The target was an N-acetyltransferase domain-containing protein from Actinomycetota, possibly only one domain of it.

Target sequence: MLTLRSTYLTGIFLENARTARVEDSNELEKLASKANEEMIQKRGGPTLDLLNPYYGDLPLMFSEAFESEDSEVVVGTIDEVIVGFGIAEIYELQDGAPHASIRSLYVEEEARSVGVGEVMMGALLDWAAERKAMAIDAVALPGDRQTKNFYETHGLVARAITVQRNLH

Starting antibody Fv (H:, heavy chain; L:, light chain; each numbered sequentially): VH: EVKLVESGGGLVKPGGSLKLSCAASGFPFDDYLMSWVRQSPEKRLEWVAEVTRRKGVTYYPDTVTGRFTISRDNAKNILYLEMSSLRSEDTAMYYCTRISLMPNYTFAIDYWGQGTLVTVSA VL: DILLTQSPASLSASVGETVTITCRASENIYSNLAWYQQKQGKSPQLLVYNANNLEEGVPSRFSGSGSDTQFSLKINTLQPEDFGTYYCQHDGYKTTTFGGGTKLEIK

Modelled complex:
């Protein structure tokens, strides 16, 4: 629920998600660094990392996300301790239709499987709906069954597959 | 107790301008989408503006695009509607409304103010 | 644009009767429809969201049903306080649309 009517005060003691604040920047940069380290070990991850417009500059990535009307950064917490983050962005198709894209969704390994990813995904979906997005997309790297299954649980299905061959 | 109190309505000539205000209390204002809905003398309801929570992204129907501007002051808990180039068709009761996100990513207006009357007459 | 057509435009009924008001959408809107009640001289109030969910505090004699393009609001055993005007509403991408209203009057 996007509103605070039903969930406002109950999330303090368990897993929760909230909009990130500028004061979260140090923790976000640590989590994003860990997320990148895990990503580059996966097939397709090194190329995906180098395609990132903010490659090598996590502070700039978050500062611009905080300023942009078309970005949302969330943190996931357990007992108010930040253990995960997510970033989504709005982009427009050529006909002007808004779509949302999940750029990052990460939970520390030790905090996985207790529902933090679910509450963060819910927060990003609520935000995308608020922004009138007609669809939400994400990238799951080949062989990453946990991420693929997670998105499928939320109704995302494959639309395109990127294939690559080394030439050298 | 949720309260939405509109003000700023009145009589204005065609082509004129008017600014409506809505004082909100009893809920965390900056956590809710807000909108304006008008009701014509014929009792038809029409949505005329919406603004998102914190970054203030706005949406308008074609009937008012370019003439109406919604804004919010989250520090003061006030919602605004600036209306310009007013026409007789804009004569209506203007309601400040709070929008809640419901299950399945749908929206509903769960609170309405009592309204402020705008009359556009030559 | 999505048009919502309410029927009937007006209805006379006695206390204790059961009435049904319909709302037809010009396109498939799945279950994305709300119902509002407006009593004379008052602001509208939410009754039903997502086609068939009652808002908190709404008496159980009200029920919403339907999906896709055909929707109904049913009021069992009318009470004196139920007379007024009822509106359906769709909140869609870039537009929010209201039906034309159904005025429910005491016979």
């Amino acid at each position: 629920m996007l509103t605070l009517r039903s969930t406002y005060l109950t999330g303090i003691f368990l897993e929760n998600a909230r909009t990130a604040r500028v004061e979260d920047s140090n923790e976000l940069e640590k989590l994003a660094s860990k997320a990148n380290e895990e990503m580059i070990q996966k097939r397709g991850g090194p190329t995906l990392d180098l395609l990132n417009p903010y490659y090598g500059d996590l502070p700039l990535m978050f500062s611009e996300a905080f300023e942009s009307e078309d970005s949302e950064v969330v943190v996931g917490t357990i007992d108010e301790v930040i253990v995960g983050f997510g970033i989504a962005e709005i982009y427009e198709l050529q006909d002007g239709a808004p779509h949302a894209s999940i750029r990052s969704l990460y939970v520390e390994e030790e905090a996985r499987s207790v529902g933090v990813g679910e509450v963060m995904m819910g927060a990003l979906l609520d935000w995308a709906a608020e922004r009138k997005a007609m669809a939400i997309d994400a990238v799951a790297l080949p062989g990453d069954r946990q991420t693929k299954n997670f998105y499928e649980t939320h109704g995302l299905v494959a639309r395109a597959i990127t294939v690559q061959r080394n030439l050298h | 107790e949720v309260k939405l109190v509109e003000s700023g309505g009145g009589l204005v000539k065609p082509g004129g301008s008017l600014k409506l205000s809505c004082a909100a209390s009893g809920f965390p204002f900056d956590d809710y989408l807000m909108s304006w809905v008008r009701q014509s003398p014929e009792k038809r309801l029409e949505w005329v503006a919406e603004v998102t929570r914190r970054k203030g992204v706005t949406y308008y129907p074609d009937t008012v695009t370019g003439r109406f501007t919604i804004s919010r002051d989250n520090a003061k808990n006030i919602l605004y509607l600036e209306m310009s180039s007013l026409r007789s068709e804009d004569t209506a009761m203007y309601y400040c409304t709070r929008i809640s996100l419901m299950p399945n990513y749908t929206f509903a207006i769960d609170y309405w103010g009592q309204g402020t009357l705008v009359t556009v007459s030559a | 644009d999505i048009l919502l057509t309410q029927s009937p435009a007006s209805l006379s009924a006695s206390v204790g009767e059961t009435v049904t008001i319909t709302c037809r959408a010009s396109e498939n809107i799945y279950s994305n429809l709300a119902w509002y009640q407006q009593k004379q001289g008052k602001s509208p109030q939410l009754l039903v969201y997502n086609a068939n969910n009652l808002e908190e505090g709404v008496p159980s004699r009200f029920s919403g049903s339907g999906s896709d393009t055909q929707f109904s609001l049913k009021i069992n055993t009318l009470q004196p306080e139920d007379f007024g005007t009822y509106y359906c509403q769709h909140d869609g991408y870039k537009t929010t649309t209201f039906g034309g209203g159904t005025k429910l009057e005491i016979k």

The structures and the effects on binding described here were all computed by a prediction model, not measured, and are best read as reasonable guesses.

## H:Lys55Val

The mutant H:Lys55Val was far inferior to the starting design by the score, so the starting design remained the working design. In CDR-H2, H:Lys55 had hydrogen-bonded through its side chain to the backbone of target Ala65, Ser68 and Ser71, and had lain against Ser68 and Glu69. With valine, the model settled on no reliable placement. Valine is uncharged and cannot form such hydrogen bonds, which probably explains the loss.

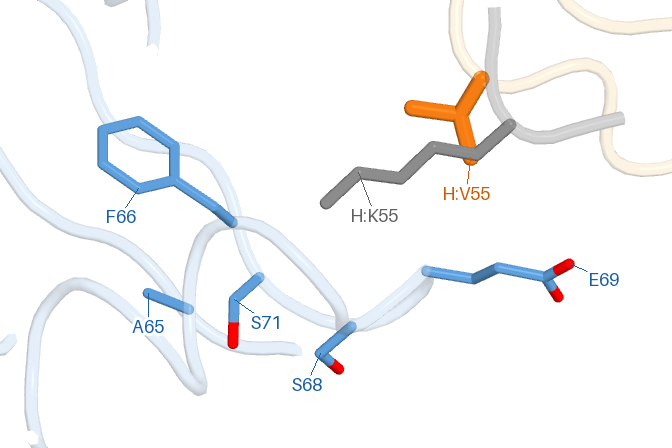
H:Lys55Val, with the old side chain in gray, the new one in orange and target residues Ala65, Ser68, Glu69 and Ser71 among those in blue. Dashes in these pictures mark polar contacts in a single prediction; the text goes by what most predictions agree on, which may be fewer bonds.

## L:Gly92Ser

By the score, the mutant L:Gly92Ser was equivalent to the working design, which was kept unchanged. L:Gly92, in CDR-L3, had made no lasting contact with the target, and the serine came only marginally close to target Lys132. So small a polar addition at the edge of the interface probably had little to act on.

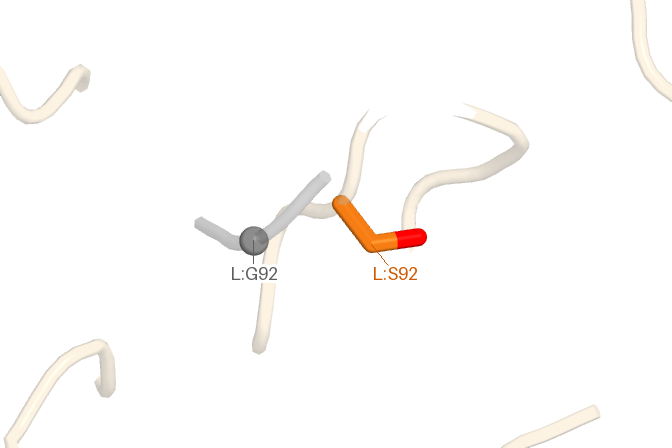
L:Gly92Ser in CDR-L3, with no target residue close enough to be drawn.

## H:Val57Ile

The mutant H:Val57Ile proved far inferior by the score, and the working design stood. H:Val57, in CDR-H2, had rested against target Glu69 and Arg131. The isoleucine model gave no dependable pose, so its contacts could not be read. The mutation added a single carbon to a greasy side chain; perhaps there was no room for it, but the contacts cannot confirm this.

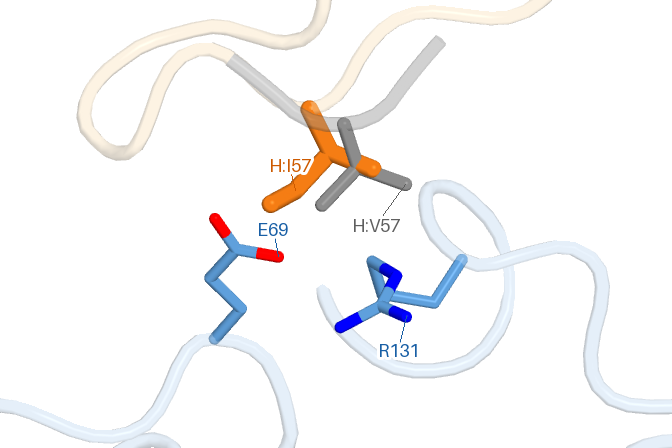
H:Val57Ile beside target residues Glu69 and Arg131.

## H:Leu33Tyr

Replacing the CDR-H1 leucine gave the mutant H:Leu33Tyr, again far inferior by the score to the working design, which was retained. H:Leu33 had packed against target Glu130. No trustworthy arrangement was predicted with tyrosine, whose larger, more polar side chain may not have suited the space that leucine had filled.

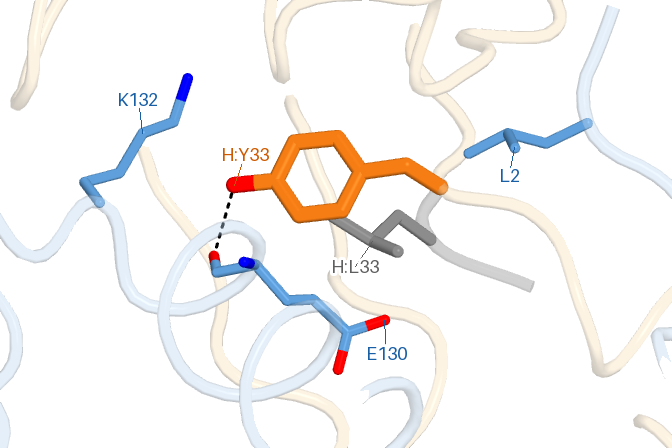
H:Leu33Tyr near target residues Leu2, Glu130 and Lys132.

## H:Ser100Gly

The mutant H:Ser100Gly was indistinguishable from the working design by the score and was not carried forward. H:Ser100, in CDR-H3, had made only a fleeting contact with target Arg5, and glycine made none. The serine side chain had apparently contributed little to predicted binding.

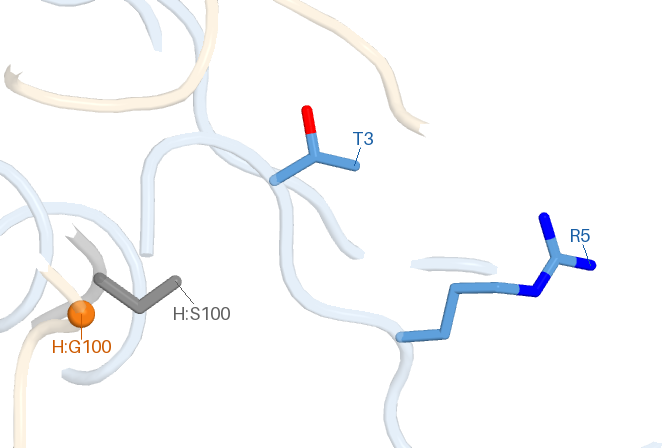
H:Ser100Gly near target residues Thr3 and Arg5.

## H:Tyr32Val/Leu101Tyr/Tyr105Val

This triple mutant, H:Tyr32Val/Leu101Tyr/Tyr105Val, matched the working design by the score, and the latter was kept. Position 32, in CDR-H1, lacked a steady target contact before and after. In CDR-H3, H:Tyr101 still packed against target Asp126, as leucine had, whereas H:Val105 kept Leu125 but lost Ala129. Elsewhere, H:Arg53 gained a salt bridge with target Asp126, and H:Arg54 gained one with Glu72 and packed against Trp127. These new contacts may have offset the smaller side chain at position 105.

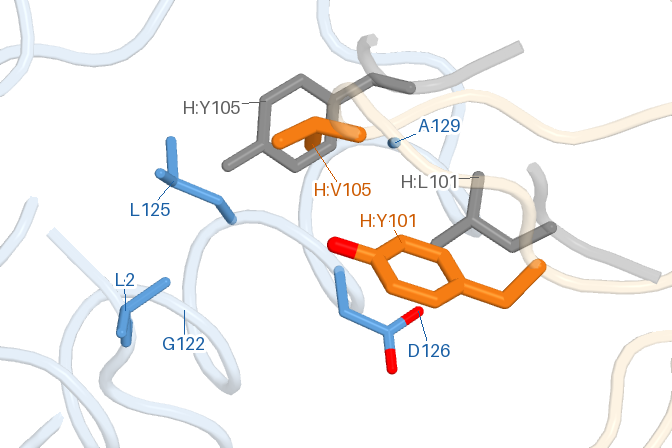
H:Leu101Tyr and H:Tyr105Val near target residues Gly122, Leu125, Asp126 and Ala129.

## H:Asp31Glu/L:Gly92Ser/L:Tyr93Trp

The mutant H:Asp31Glu/L:Gly92Ser/L:Tyr93Trp was superior by the score and became the working design. In CDR-H1, H:Glu31 lost a faint contact with target Tyr8. L:Ser92 again only approached Lys132. In CDR-L3, L:Tyr93 had packed against target Pro98, Lys132 and Met134; L:Trp93 covered Gly96, Ala97, Pro98 and Met134. The broader aromatic surface may have helped, but the mutations at 31 and 93 were not separated.

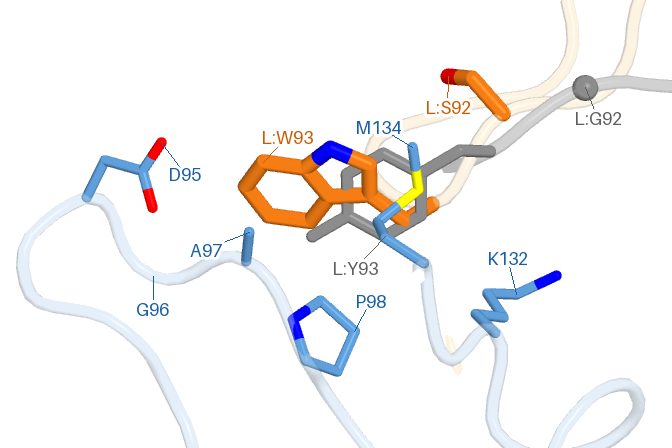
L:Gly92Ser and L:Tyr93Trp near target residues Gly96, Ala97, Pro98, Lys132 and Met134.

## H:Phe107Leu

With the single mutation H:Phe107Leu, the mutant was far superior by the score and replaced the working design. Phenylalanine and leucine, in CDR-H3, both packed against target Ala129 and Glu130. The differences lay nearby: H:Leu101 now reached Glu130, and H:Tyr105 reached Gly122 and Asp126, while H:Tyr59 lost a hydrogen bond to the backbone of Arg131. The smaller leucine possibly let its neighbors make more of the surface.

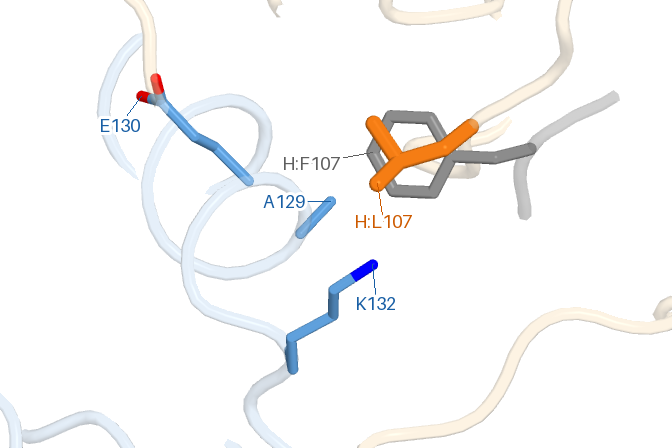
H:Phe107Leu near target residues Ala129, Glu130 and Lys132.

## H:Val57Gly/Tyr59Phe/Leu107Ile

The mutant H:Val57Gly/Tyr59Phe/Leu107Ile was inferior by the score, leaving the working design in place. H:Gly57 kept only a trace of contact with target Glu69 and none with Arg131. H:Phe59, also in CDR-H2, still packed against Lys132 but, lacking a hydroxyl, lost tyrosine's hydrogen bond to Arg131. H:Ile107 held Ala129 but not Glu130. All three losses may have counted, and their shares are unknown.

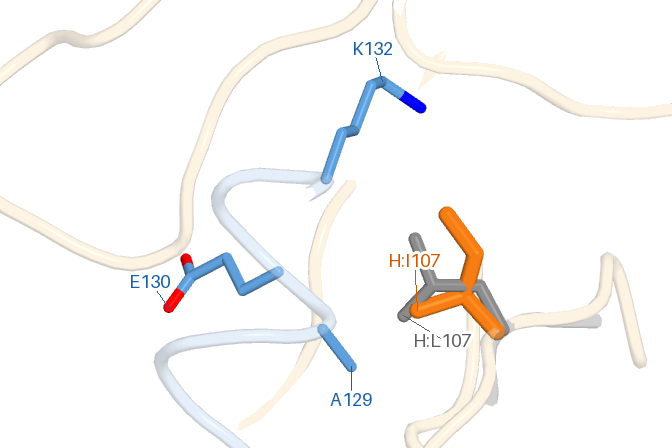
H:Leu107Ile near target residues Ala129, Glu130 and Lys132.

## H:Arg54Asp/Tyr59Asp/L:Asp91Tyr

By the score, the mutant H:Arg54Asp/Tyr59Asp/L:Asp91Tyr was far inferior, and the working design was unchanged. In CDR-H2, H:Arg54 had hydrogen-bonded to target Thr19; H:Asp54 instead sat near Glu72, which carries the same charge. H:Asp59 formed a salt bridge with Lys132 but gave up tyrosine's packing there and its hydrogen bond to Arg131. In CDR-L3, L:Tyr91 lost aspartate's salt bridge with Lys132. H:Leu107 also lost Ala129 and Glu130, while H:Tyr105 exchanged Gly122 for Ala129. Charge repulsion at Glu72 probably contributed, though no mutation was isolated.

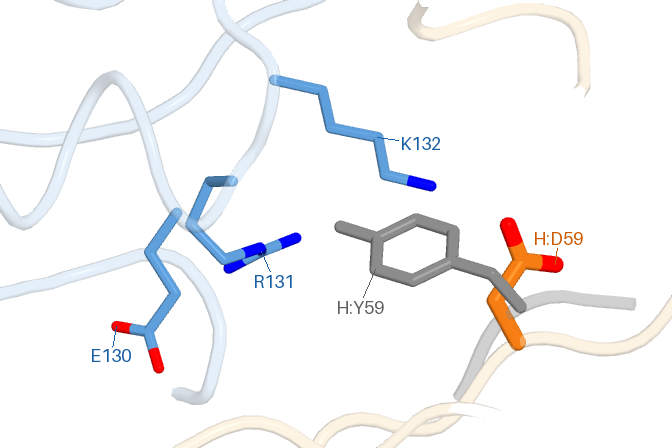
H:Tyr59Asp near target residues Glu130, Arg131 and Lys132.

## H:Arg54Leu/Thr106Asp/L:Trp93Leu

The mutant H:Arg54Leu/Thr106Asp/L:Trp93Leu was inferior to the working design by the score and was dropped. H:Leu54 lost the bond to target Thr19 but packed against Trp127 and Glu130, with a backbone hydrogen bond to Glu130. H:Asp106, in CDR-H3, lost a glancing contact with Ala129, and H:Leu101 lost Glu130. L:Leu93 kept only Pro98 of tryptophan's four contacts. That smaller, non-aromatic side chain may have been one cause among several.

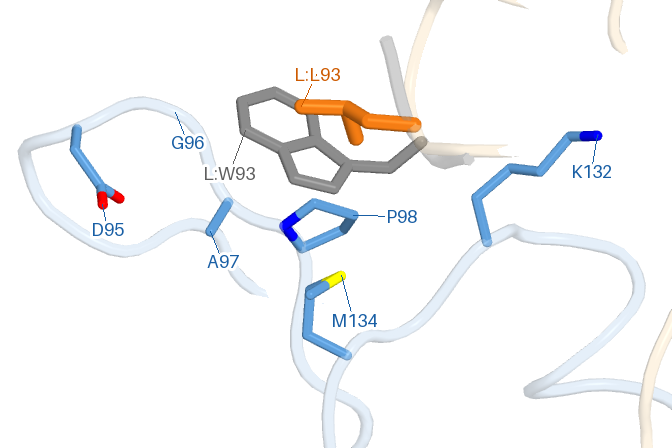
L:Trp93Leu near target residues Gly96, Ala97, Pro98 and Met134.

## H:Leu101Ile/L:Asp91Val/L:Thr96Trp

The mutant H:Leu101Ile/L:Asp91Val/L:Thr96Trp was superior by the score and became the working design. H:Ile101 kept target Asp126 but lost Glu130. L:Val91 gave up the salt bridge with Lys132, whereas L:Trp96, replacing a CDR-L3 threonine without steady contacts, packed against that same lysine. L:Tyr30, in CDR-L1, gained Met134; H:Tyr105 lost Gly122 and H:Leu107 lost Glu130. The large aromatic at 96 may have compensated for the lost contacts, but the mutations were not tested apart.

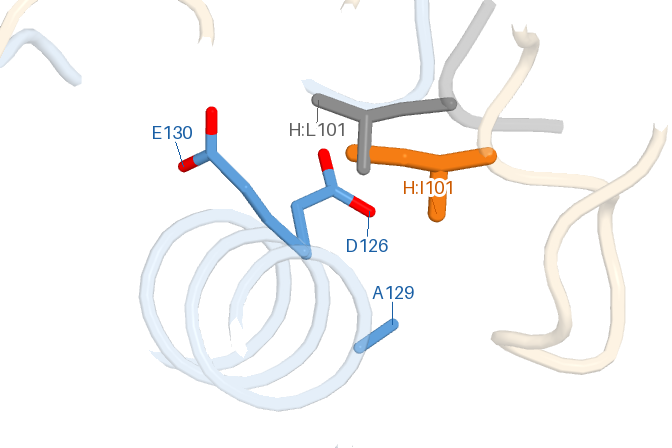
H:Leu101Ile near target residues Asp126, Ala129 and Glu130.

## H:Thr52Ala/Tyr105Arg/L:Trp93Ala

The mutant H:Thr52Ala/Tyr105Arg/L:Trp93Ala was inferior by the score, and the working design was retained. H:Ala52, in CDR-H2, still packed against target Glu130. H:Arg105 kept Leu125 and Asp126, and added Ala129, a salt bridge with Asp126 and a hydrogen bond to the backbone of Gly122. H:Arg54 and H:Lys55 gained polar contacts too. Against this, L:Ala93 retained only Pro98, H:Tyr59 lost Lys132 and L:Tyr30 lost Met134. The loss of aromatic surface at L:93 may have outweighed the added polar contacts.

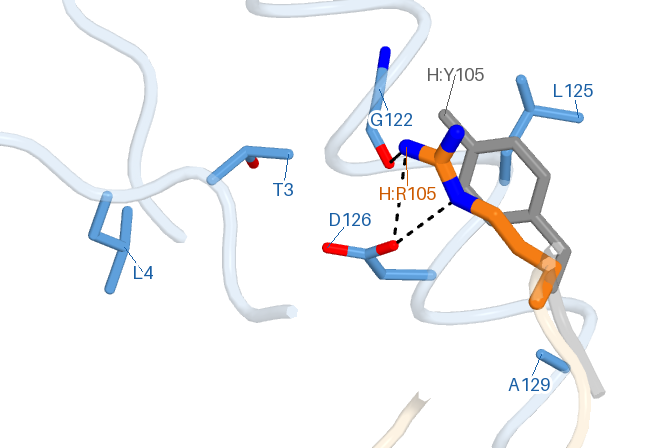
H:Tyr105Arg near target residues Gly122, Leu125, Asp126 and Ala129.

## L:Trp93Tyr

The mutant L:Trp93Tyr was level with the working design by the score, so tryptophan was kept. Both side chains packed against target Gly96, Ala97, Pro98 and Met134. Either aromatic ring apparently served this surface in the current design.

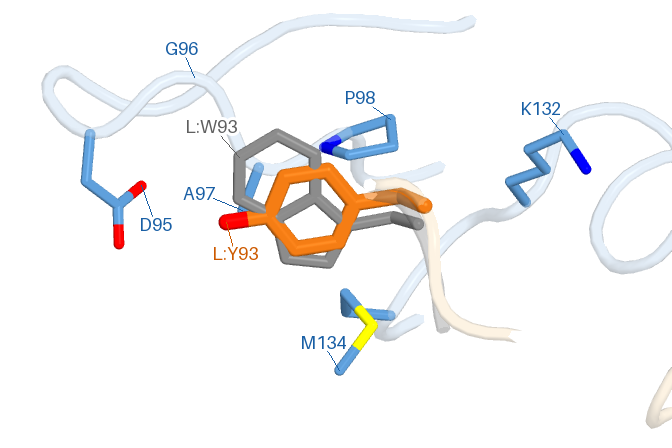
L:Trp93Tyr near target residues Gly96, Ala97, Pro98 and Met134.

## H:Arg54Glu/Val57Trp/Ile101Lys

The mutant H:Arg54Glu/Val57Trp/Ile101Lys was far inferior by the score, and the working design stood. H:Glu54 only grazed target Thr19. H:Trp57 packed against Glu67, Ser68 and Glu69 but lost Arg131. H:Lys101 added a salt bridge to its packing on Asp126, and H:Tyr59 and H:Leu107 also gained contacts. Meanwhile H:Thr52 and the backbone of H:Arg53 lost contacts with Glu130, and H:Lys55 lost its bond to the backbone of Ala65. The bulky tryptophan may have disturbed CDR-H2, though its effect was not isolated.

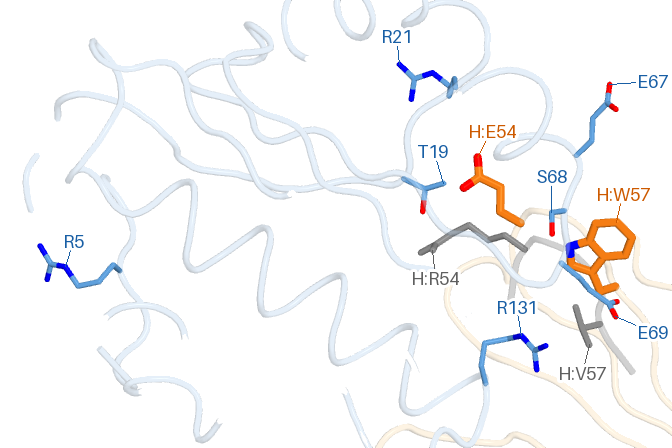
H:Arg54Glu and H:Val57Trp near target residues Thr19, Glu67, Ser68, Glu69 and Arg131.

## The final design

The best design was therefore the H:Leu101Ile/L:Asp91Val/L:Thr96Trp mutant, which also carried H:Asp31Glu, H:Phe107Leu, L:Gly92Ser and L:Tyr93Trp. It was far superior to the starting design by the score, with a confidently predicted interface.

Final design: VH: EVKLVESGGGLVKPGGSLKLSCAASGFPFDEYLMSWVRQSPEKRLEWVAEVTRRKGVTYYPDTVTGRFTISRDNAKNILYLEMSSLRSEDTAMYYCTRISIMPNYTLAIDYWGQGTLVTVSA VL: DILLTQSPASLSASVGETVTITCRASENIYSNLAWYQQKQGKSPQLLVYNANNLEEGVPSRFSGSGSDTQFSLKINTLQPEDFGTYYCQHVSWKTWTFGGGTKLEIK

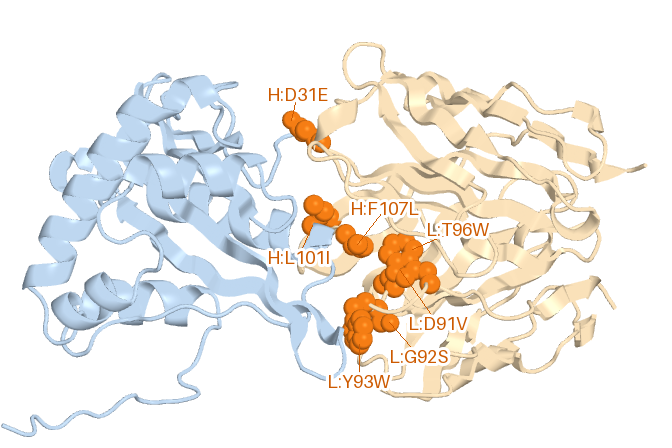
The whole final complex, with the target in pale blue, the binder in pale orange and the side chains that differ from the start as orange spheres.

## What this target wants from a binder

The predictions favored a CDR-H2 that answers the target's charges. Position H:55 called for a lysine able to reach backbone groups around Ala65 to Ser71. H:Arg53 and H:Glu50 paired with target Glu130 and Lys132 but were never varied. Arginine looked the safer choice at H:54, near Glu72, since aspartate, glutamate and leucine appeared only in inferior combinations. H:Tyr59 likewise seemed worth keeping.

Snug hydrophobic positions tolerated little. H:Val57 and H:Leu33 were best left alone: isoleucine and tyrosine, respectively, failed as single mutations. At H:107, leucine was clearly favored over phenylalanine against Ala129. H:101 accepted several side chains beside Asp126, though lysine appeared only in a far inferior combination.

On the light chain, L:93 favored an aromatic residue over the strand from Gly96 to Pro98 and Met134; tyrosine and tryptophan were equivalent in the last test, while leucine and alanine came with inferior combinations. Tryptophan at L:96, against Lys132, was promising but not isolated. L:92 and H:100 mattered little.

Finally, new salt bridges did not guarantee a better prediction: several inferior mutants gained one while losing contacts elsewhere.